Designing a minibinder for the strands of a Vibrio acetyltransferase

One lysine stands apart at this site: it sits on a helix, while the rest of the surface is strands and loops. It belongs to the target, a CatB-related O-acetyltransferase from Vibrio. The structures and binding effects described here all come from a prediction model and its scoring of the interface, not from measurement.

Target sequence: MGKISIGRFVNIFGPGTIISSIKSNIYISDFVSIGQNVSIQDSNHRLDRVSTTFAARDIYGGSVMDDVTSKGDIIIEEDVWIGSNSVILSGVTVGRGAVIAAGSVVTKNVGKYEIVGGNPAKYIKNRFSDTTIERLETEQWWKWSKEKILSNQKFFLEKIE

Starting 81-residue minibinder: MKTPPLPRARLVFVPDGSPEEIRAAIRRLLRANANADEPPPELVVHRIPLSGTLFFSEDEIVATRADGETIRVPYTDADAD

In silico complex, binder last:
Amino acid sequence: MGKISIGRFVNIFGPGTIISSIKSNIYISDFVSIGQNVSIQDSNHRLDRVSTTFAARDIYGGSVMDDVTSKGDIIIEEDVWIGSNSVILSGVTVGRGAVIAAGSVVTKNVGKYEIVGGNPAKYIKNRFSDTTIERLETEQWWKWSKEKILSNQKFFLEKIE
Amino acid sequence: MKTPPLPRARLVFVPDGSPEEIRAAIRRLLRANANADEPPPELVVHRIPLSGTLFFSEDEIVATRADGETIRVPYTDADAD
Repeated sequence: MGKISIGRFVNIFGPGTIISSIKSNIYISDFVSIGQNVSIQDSNHRLDRVSTTFAARDIYGGSVMDDVTSKGDIIIEEDVWIGSNSVILSGVTVGRGAVIAAGSVVTKNVGKYEIVGGNPAKYIKNRFSDTTIERLETEQWWKWSKEKILSNQKFFLEKIE
Repeated sequence: MKTPPLPRARLVFVPDGSPEEIRAAIRRLLRANANADEPPPELVVHRIPLSGTLFFSEDEIVATRADGETIRVPYTDADAD
């Protein structure tokens, strides 16, 4: 069920970025930034048959849906930044406000406001203190109307911890 | 196989090309995003060959090319030829 949904205030950089859905869905939420040469693909070749090839589609004229597996939807929550040259694997949820360092291969879910990196990606640190995270989650600023965002410039441009 | 065939693919390529090519590709992207909840094809692909950025605002998509030139497509323009 190839569905790709992209929210508001999303940046996607080229060249090289690909978002591809076959068996499950890909959701890119509001305020997400995606660097260049990023791969977000929901499905894998099957590993449980004689060959890893797309035999159903390419040899027998069938559906690619029979040639792939998925670990579930890919969900990129609000305000995530995916650094350039990164890969997001099948079934991964990247939590709100998280940062994927450039060149990472994300194989597991990433928690809200976490910074991760590497191949496979590992936790590095949180963006903010627990108190700040709690305040932002209570405020739910990513749900604000465009008008409220525009009238709250200081909130968005001041440094926080 | 008794299952009816799905539509094969929905492919959107936002090229590193002329403003006219980029505008047409953005219109296709807008239509694809607006119809995301309709029965999907077997494969949906968005590729961004553009050397630049796509910004999804609340009411338009803005492509910015490497040279700084912008191409703006309001959501209301999605159905234009």

Each trial makes one or two swaps in the parent sequence, the best design up to that point, and is compared with it.

1. Q: What does L6P+L54V do to the starting design? A: It is predicted to bind worse. Binder position 6 has no stable contact as leucine or proline, and Val54 keeps the backbone hydrogen bond that Leu54 makes with target Ile12. Elsewhere, binder Phe55 gains contact with target Val10, while Asn33 stops resting against target Ile6. Neither swap can be singled out, and both are dropped.

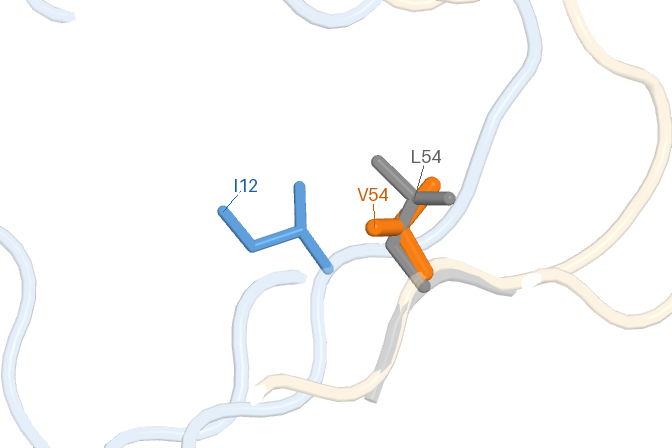
L54V beside target Ile12, with the old side chain gray, the new one orange and target residues blue. Here and below, any dashes link polar atoms that lie close in one sampled model; some don't hold up in repeat predictions, and the text doesn't count them.

2. Q: How does E42S+L54H fare? A: It underperforms badly in silico, and the model cannot place it reliably. In the parent, loop residue Glu42 hydrogen-bonds to target Ser63 and touches Met65, while Leu54 pairs with target Ile12. A polar histidine may suit that greasy neighborhood poorly, but there are no new contacts to confirm this.

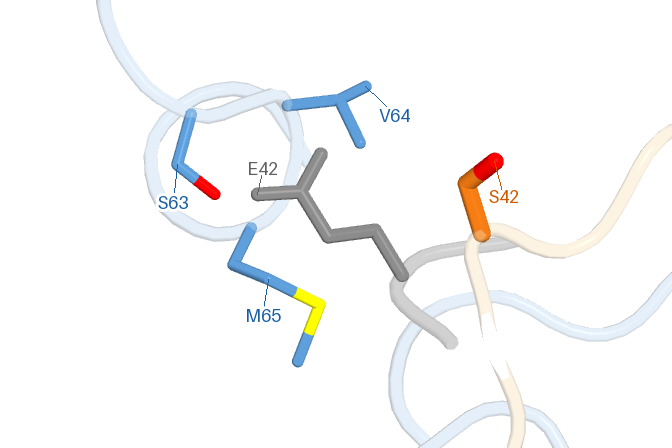
E42S with target Ser63, Val64 and Met65, the variant laid onto the earlier design's pose.

3. Q: What comes of P40H+G52Q? A: The variant is far inferior by the score, with no trustworthy binding position. The parent's Pro40 lies against target Met1 and Gly2, and its Gly52 forms a backbone hydrogen bond with target Gly14. Proline's rigidity and glycine's flexibility are both hard to replace, so either loss could matter.

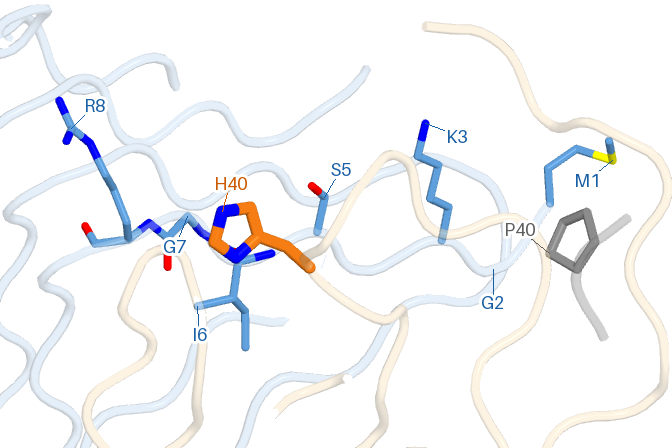
P40H near target Met1, Gly2, Lys3 and Ser5 to Arg8, the variant laid onto the earlier design's pose.

4. Q: And N33L+L50Y? A: This is a much poorer predicted binder, again without a dependable pose. Asn33, on the binder's helix, hydrogen-bonds to the backbone of target Ile6, which a leucine side chain cannot do. Loop residue Leu50 only grazes target Gly14 and Pro15. The missing bond is a plausible cause, though the bulkier tyrosine may contribute.

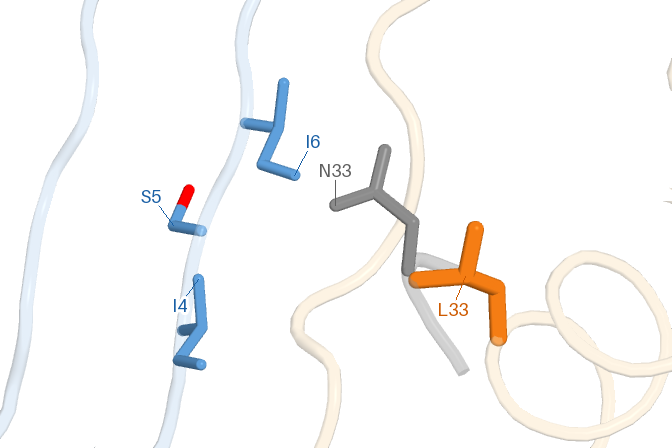
N33L with target Ile4, Ser5 and Ile6.

5. Q: What is the effect of L50H+F56Y? A: The design is predicted to bind far more weakly, and its placement is uncertain. The parent's Phe56 nestles among target Ile6, Val10 and Ile12. Tyrosine would bring a hydroxyl into this hydrocarbon patch, a likelier problem than altering the peripheral Leu50. The starting design remains the parent sequence.

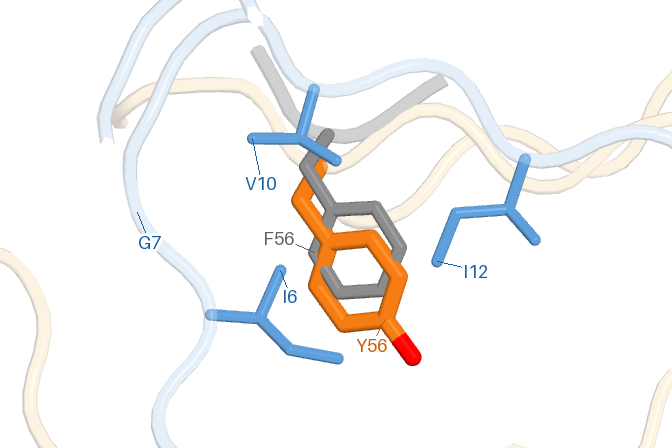
F56Y with target Ile6, Gly7, Val10 and Ile12.

6. Q: What does V44I do alone? A: It underperforms in silico. Like valine, the binder's Ile44 touches target Ile4 and pairs with the backbone of Ser21. However, it loses target Gly2, and binder Ile48 loses its packing against Thr17. The extra carbon perhaps disturbs how this strand sits, so valine stays.

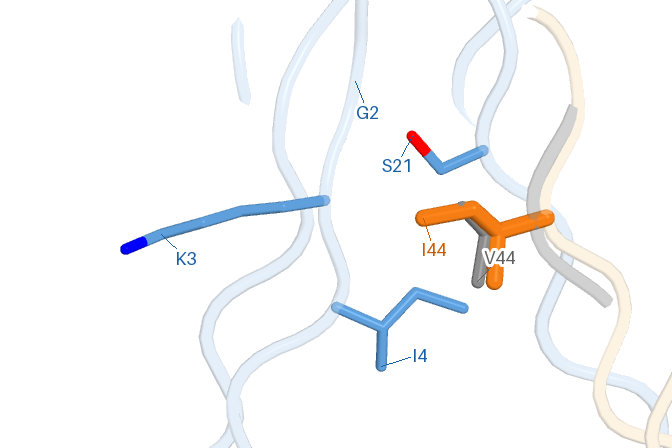
V44I with target Gly2, Lys3, Ile4 and Ser21.

7. Q: Where does E42D+V45E lead? A: It is predicted to bind better and becomes the parent sequence. Glu42's contacts with target Ser63 and Met65 disappear, as does Val45's with Ile18, and neither new residue holds on to the target. Instead the pose shifts. Binder Leu6 and Arg8 form backbone hydrogen bonds with target Ile4 and Gly2, Pro5 meets Lys3, and Asn33 lets go of Ile6. A charge facing hydrophobic Ile18 may disfavor the old arrangement, and the gain seems to come from the new one.

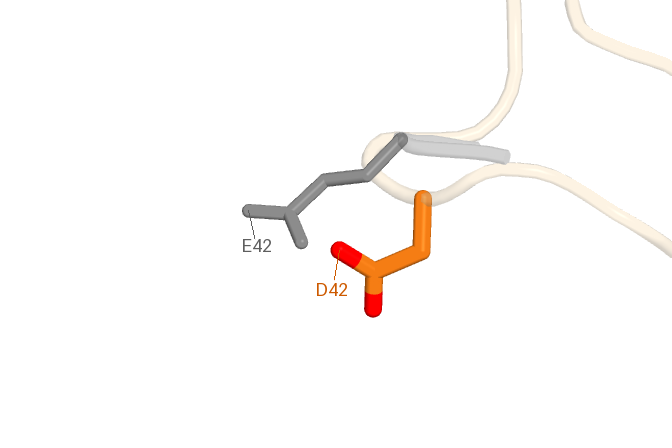
E42D, with the old binder laid onto the new pose and no target residue close enough to draw.

8. Q: How does F13Y compare with this parent? A: It is inferior by the score. The binder's Phe13 covers target Ile12, Gly14, Pro15 and Thr17, and pairs with the backbones of Gly16 and Thr17, as Ile48 does in the starting design. Tyrosine keeps all this, touches the target's own Phe13 and hydrogen-bonds to the Ile12 backbone, while binder Thr53 loses target Asn11. The contacts do not readily explain the decline, but burying a hydroxyl may cost more than its bond returns.

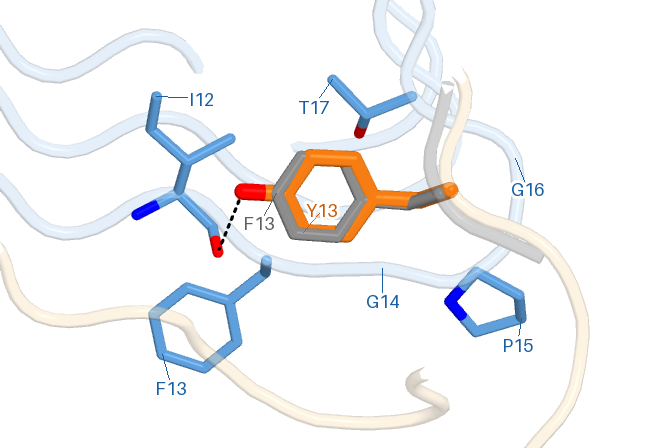
F13Y with the target stretch from Ile12 to Thr17.

9. Q: What happens with R8H+F56I? A: The score is essentially level, and the parent is retained. The binder's His8 keeps the backbone bond to target Gly2 and adds contact with Met1. Ile56 preserves the strand pairing and still touches target Ile6, but no longer packs against Val10 or Ile12. A smaller hydrophobic residue appears tolerable here, unless the two swaps offset each other.

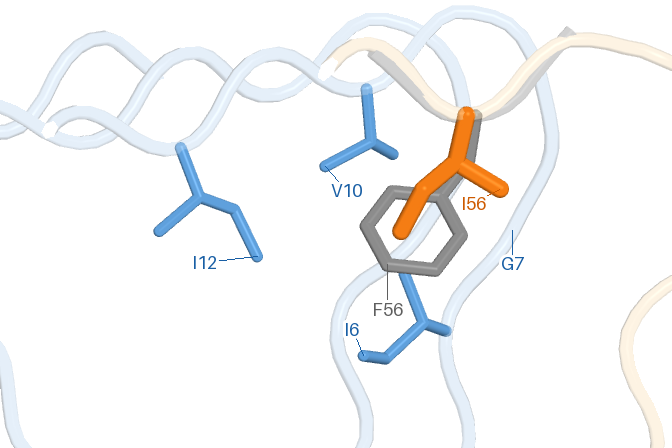
F56I with target Ile6, Gly7, Val10 and Ile12.

10. Q: What about A9L+E58R? A: This pair is predicted to bind much worse. Binder Glu58 forms a salt bridge with target Arg8 and lies against Phe9 and Lys146, the site's helical lysine. Arginine retains only the Lys146 contact, putting a positive charge where two already sit. That is the likelier culprit, since Leu9 keeps alanine's backbone bond to target Ser21. Still, binder Leu6 loses its bond to Ile4, so crowding by Leu9 is also possible.

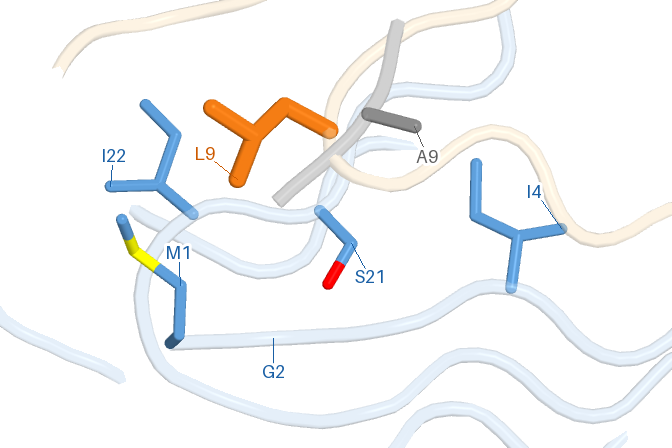
A9L with target Met1, Gly2, Ile4, Ser21 and Ile22.

11. Q: What does P5V change? A: The variant outperforms the parent in silico and replaces it. Valine leans on target Lys3 just as proline does, and binder Thr3 now hydrogen-bonds to the backbone of target Ile6 and touches Gly7 and Arg8. Valine favors strands and has the backbone NH that proline lacks, so it probably helps the binder's first strand lie along the target.

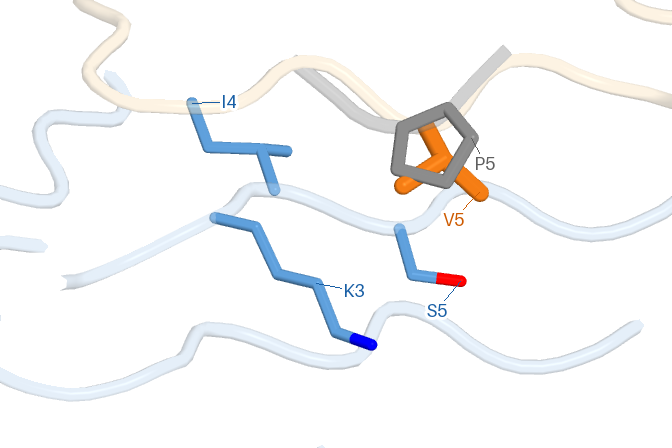
P5V with target Lys3, Ile4 and Ser5.

12. Q: How does L6F+L43N do? A: It is a poorer predicted binder and is set aside. Binder Phe6 keeps the backbone bond to target Ile4 and reaches Ile6, but Asn43 gives up leucine's contact with target Ile22. Binder Arg10 and Leu11 also stop packing against Ile18 and Ile19. Losing three isoleucine contacts plausibly outweighs gaining one.

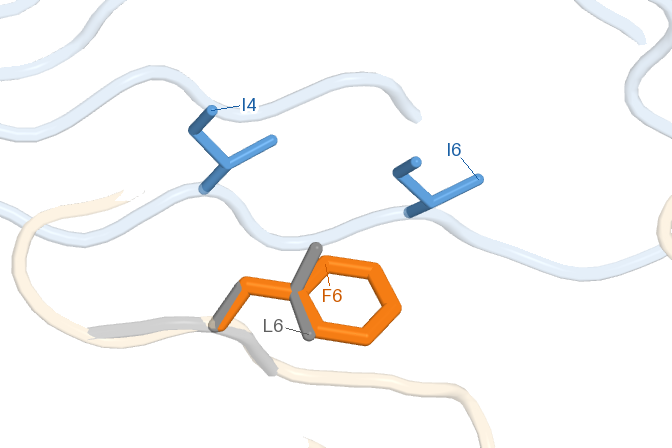
L6F with target Ile4 and Ile6.

13. Q: What is the result of F56Y+S57P? A: The design is predicted to bind far more weakly. Binder Tyr56 holds target Ile6 and Val10 but loses Ile12, while Pro57 settles against Phe9, which serine merely brushes. Also gone are binder Asp59's salt bridge with Lys146 and Arg10's hydrogen bond to target Ser20. Proline may redirect the acidic loop. Tyr56 is suspect too, having now appeared in two large declines, though never alone.

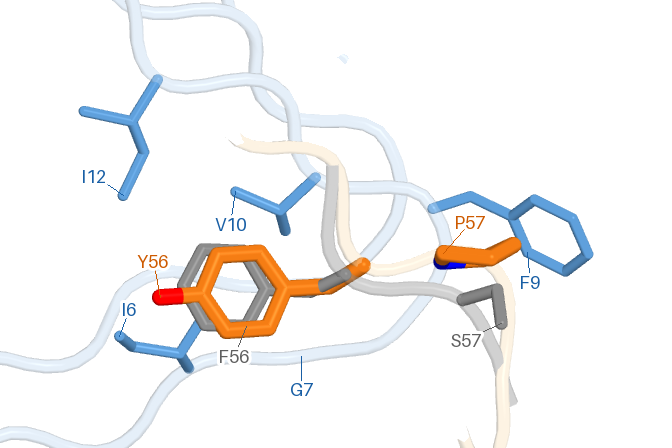
F56Y and S57P with target Ile6, Gly7, Phe9, Val10 and Ile12.

14. Q: How does L6N+F13L turn out? A: By the score, it is inferior. Binder Asn6 loses the backbone bond to target Ile4, and nearby Pro4 loses its bond to Ile6. Leu13 keeps its backbone pairing and touches target Phe13, but gives up the ring's packing against Pro15 and Thr17. Either the loosened first strand or the smaller side chain could be responsible, and neither swap is kept.

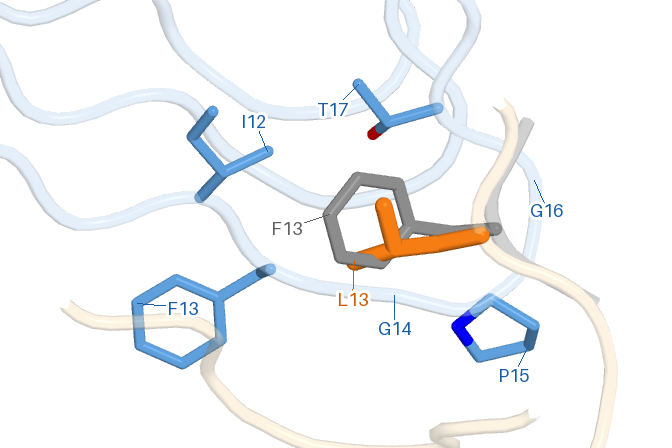
F13L with the target stretch from Ile12 to Thr17.

15. Q: What does P4Y+R8N bring? A: It is predicted to bind more tightly and takes over as the parent sequence. The contacts hardly explain why. Binder Tyr4 keeps proline's backbone bond to target Ile6, Asn8 keeps arginine's contacts with Met1 and Gly2, and Thr3 actually loses its hold on the target. Removing another proline from the strand may help, as may shedding a positive charge near target Lys3.

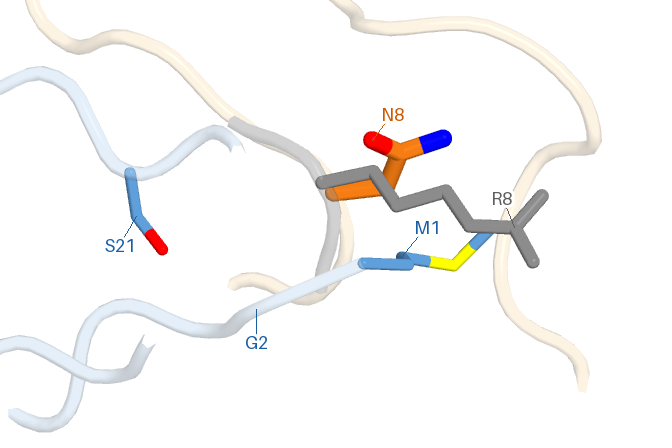
R8N with target Met1, Gly2 and Ser21.

16. Q: What follows from Y4T? A: Predicted binding is about the same, so Tyr4 stays. Threonine makes the same backbone bond to target Ile6, although binder Glu58 packs less against target Arg8 and Phe9. Position 4 seems to work through its backbone, with no need for an aromatic ring.

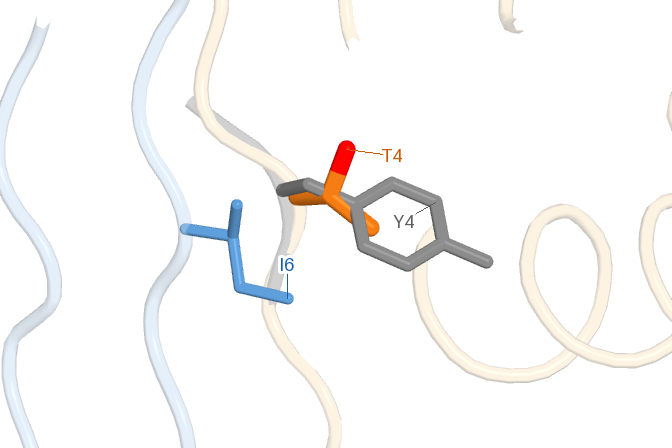
Y4T beside target Ile6.

17. Q: What does G52M do? A: It underperforms in silico and is dropped. Binder Met52 keeps the backbone hydrogen bond to target Gly14, so the contacts offer no explanation. Glycine may allow a backbone shape or close approach that a long side chain hinders, which would also fit the decline with glutamine in trial 3.

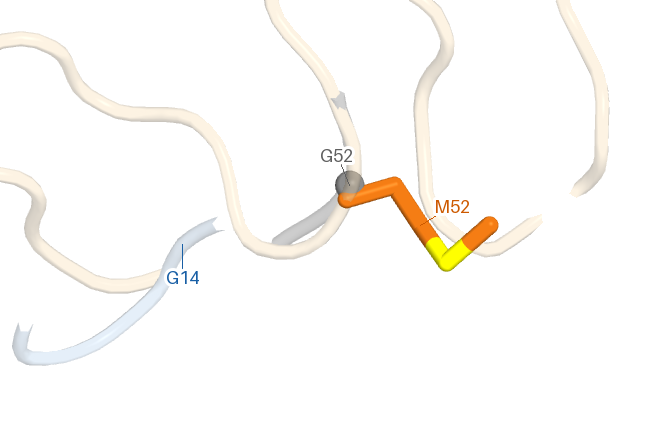
G52M beside target Gly14.

The best design carries P4Y+P5V+R8N+E42D+V45E. It is predicted to bind far better than the starting design, and its modelled interface is confident.

Final sequence: MKTYVLPNARLVFVPDGSPEEIRAAIRRLLRANANADEPPPDLVEHRIPLSGTLFFSEDEIVATRADGETIRVPYTDADAD

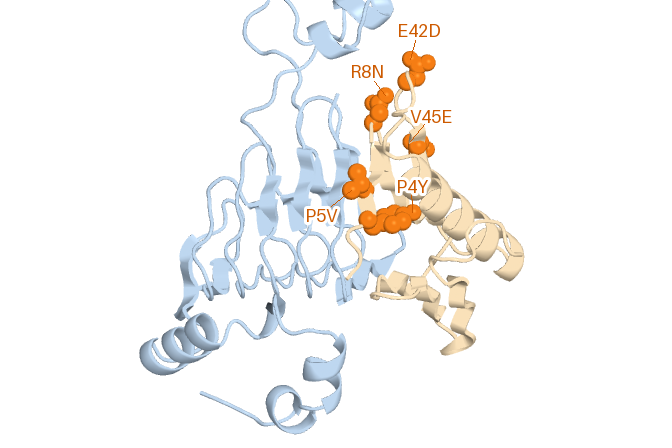
The whole final complex, with the target pale blue, the binder pale orange and side chains that differ from the start as orange spheres.

What does this target want? The predictions favor a binder that pairs with its backbone along three stretches. Binder positions 4, 6 and 8 bond to target Ile6, Ile4 and Gly2. Positions 9, 11 and 13 bond to Ser21, Ile19, Gly16 and Thr17. Positions 52, 54 and 56 bond to Gly14, Ile12, Val10 and Phe9.

For side chains, the predictions favor strand-friendly residues near the N-terminus: valine at 5, tyrosine or threonine at 4, and the original leucine at 6. They favor glycine at 52, phenylalanine at 13, and phenylalanine or perhaps isoleucine at 56, against the target's hydrophobic patch. Acidic residues at 58 and 59 complement target Arg8 and Lys146.

The clearest things to avoid, each tested alone, are proline at 5, tyrosine at 13 and methionine at 52. Paired swaps also cast doubt on tyrosine at 56, proline at 57 and a positive charge at 58.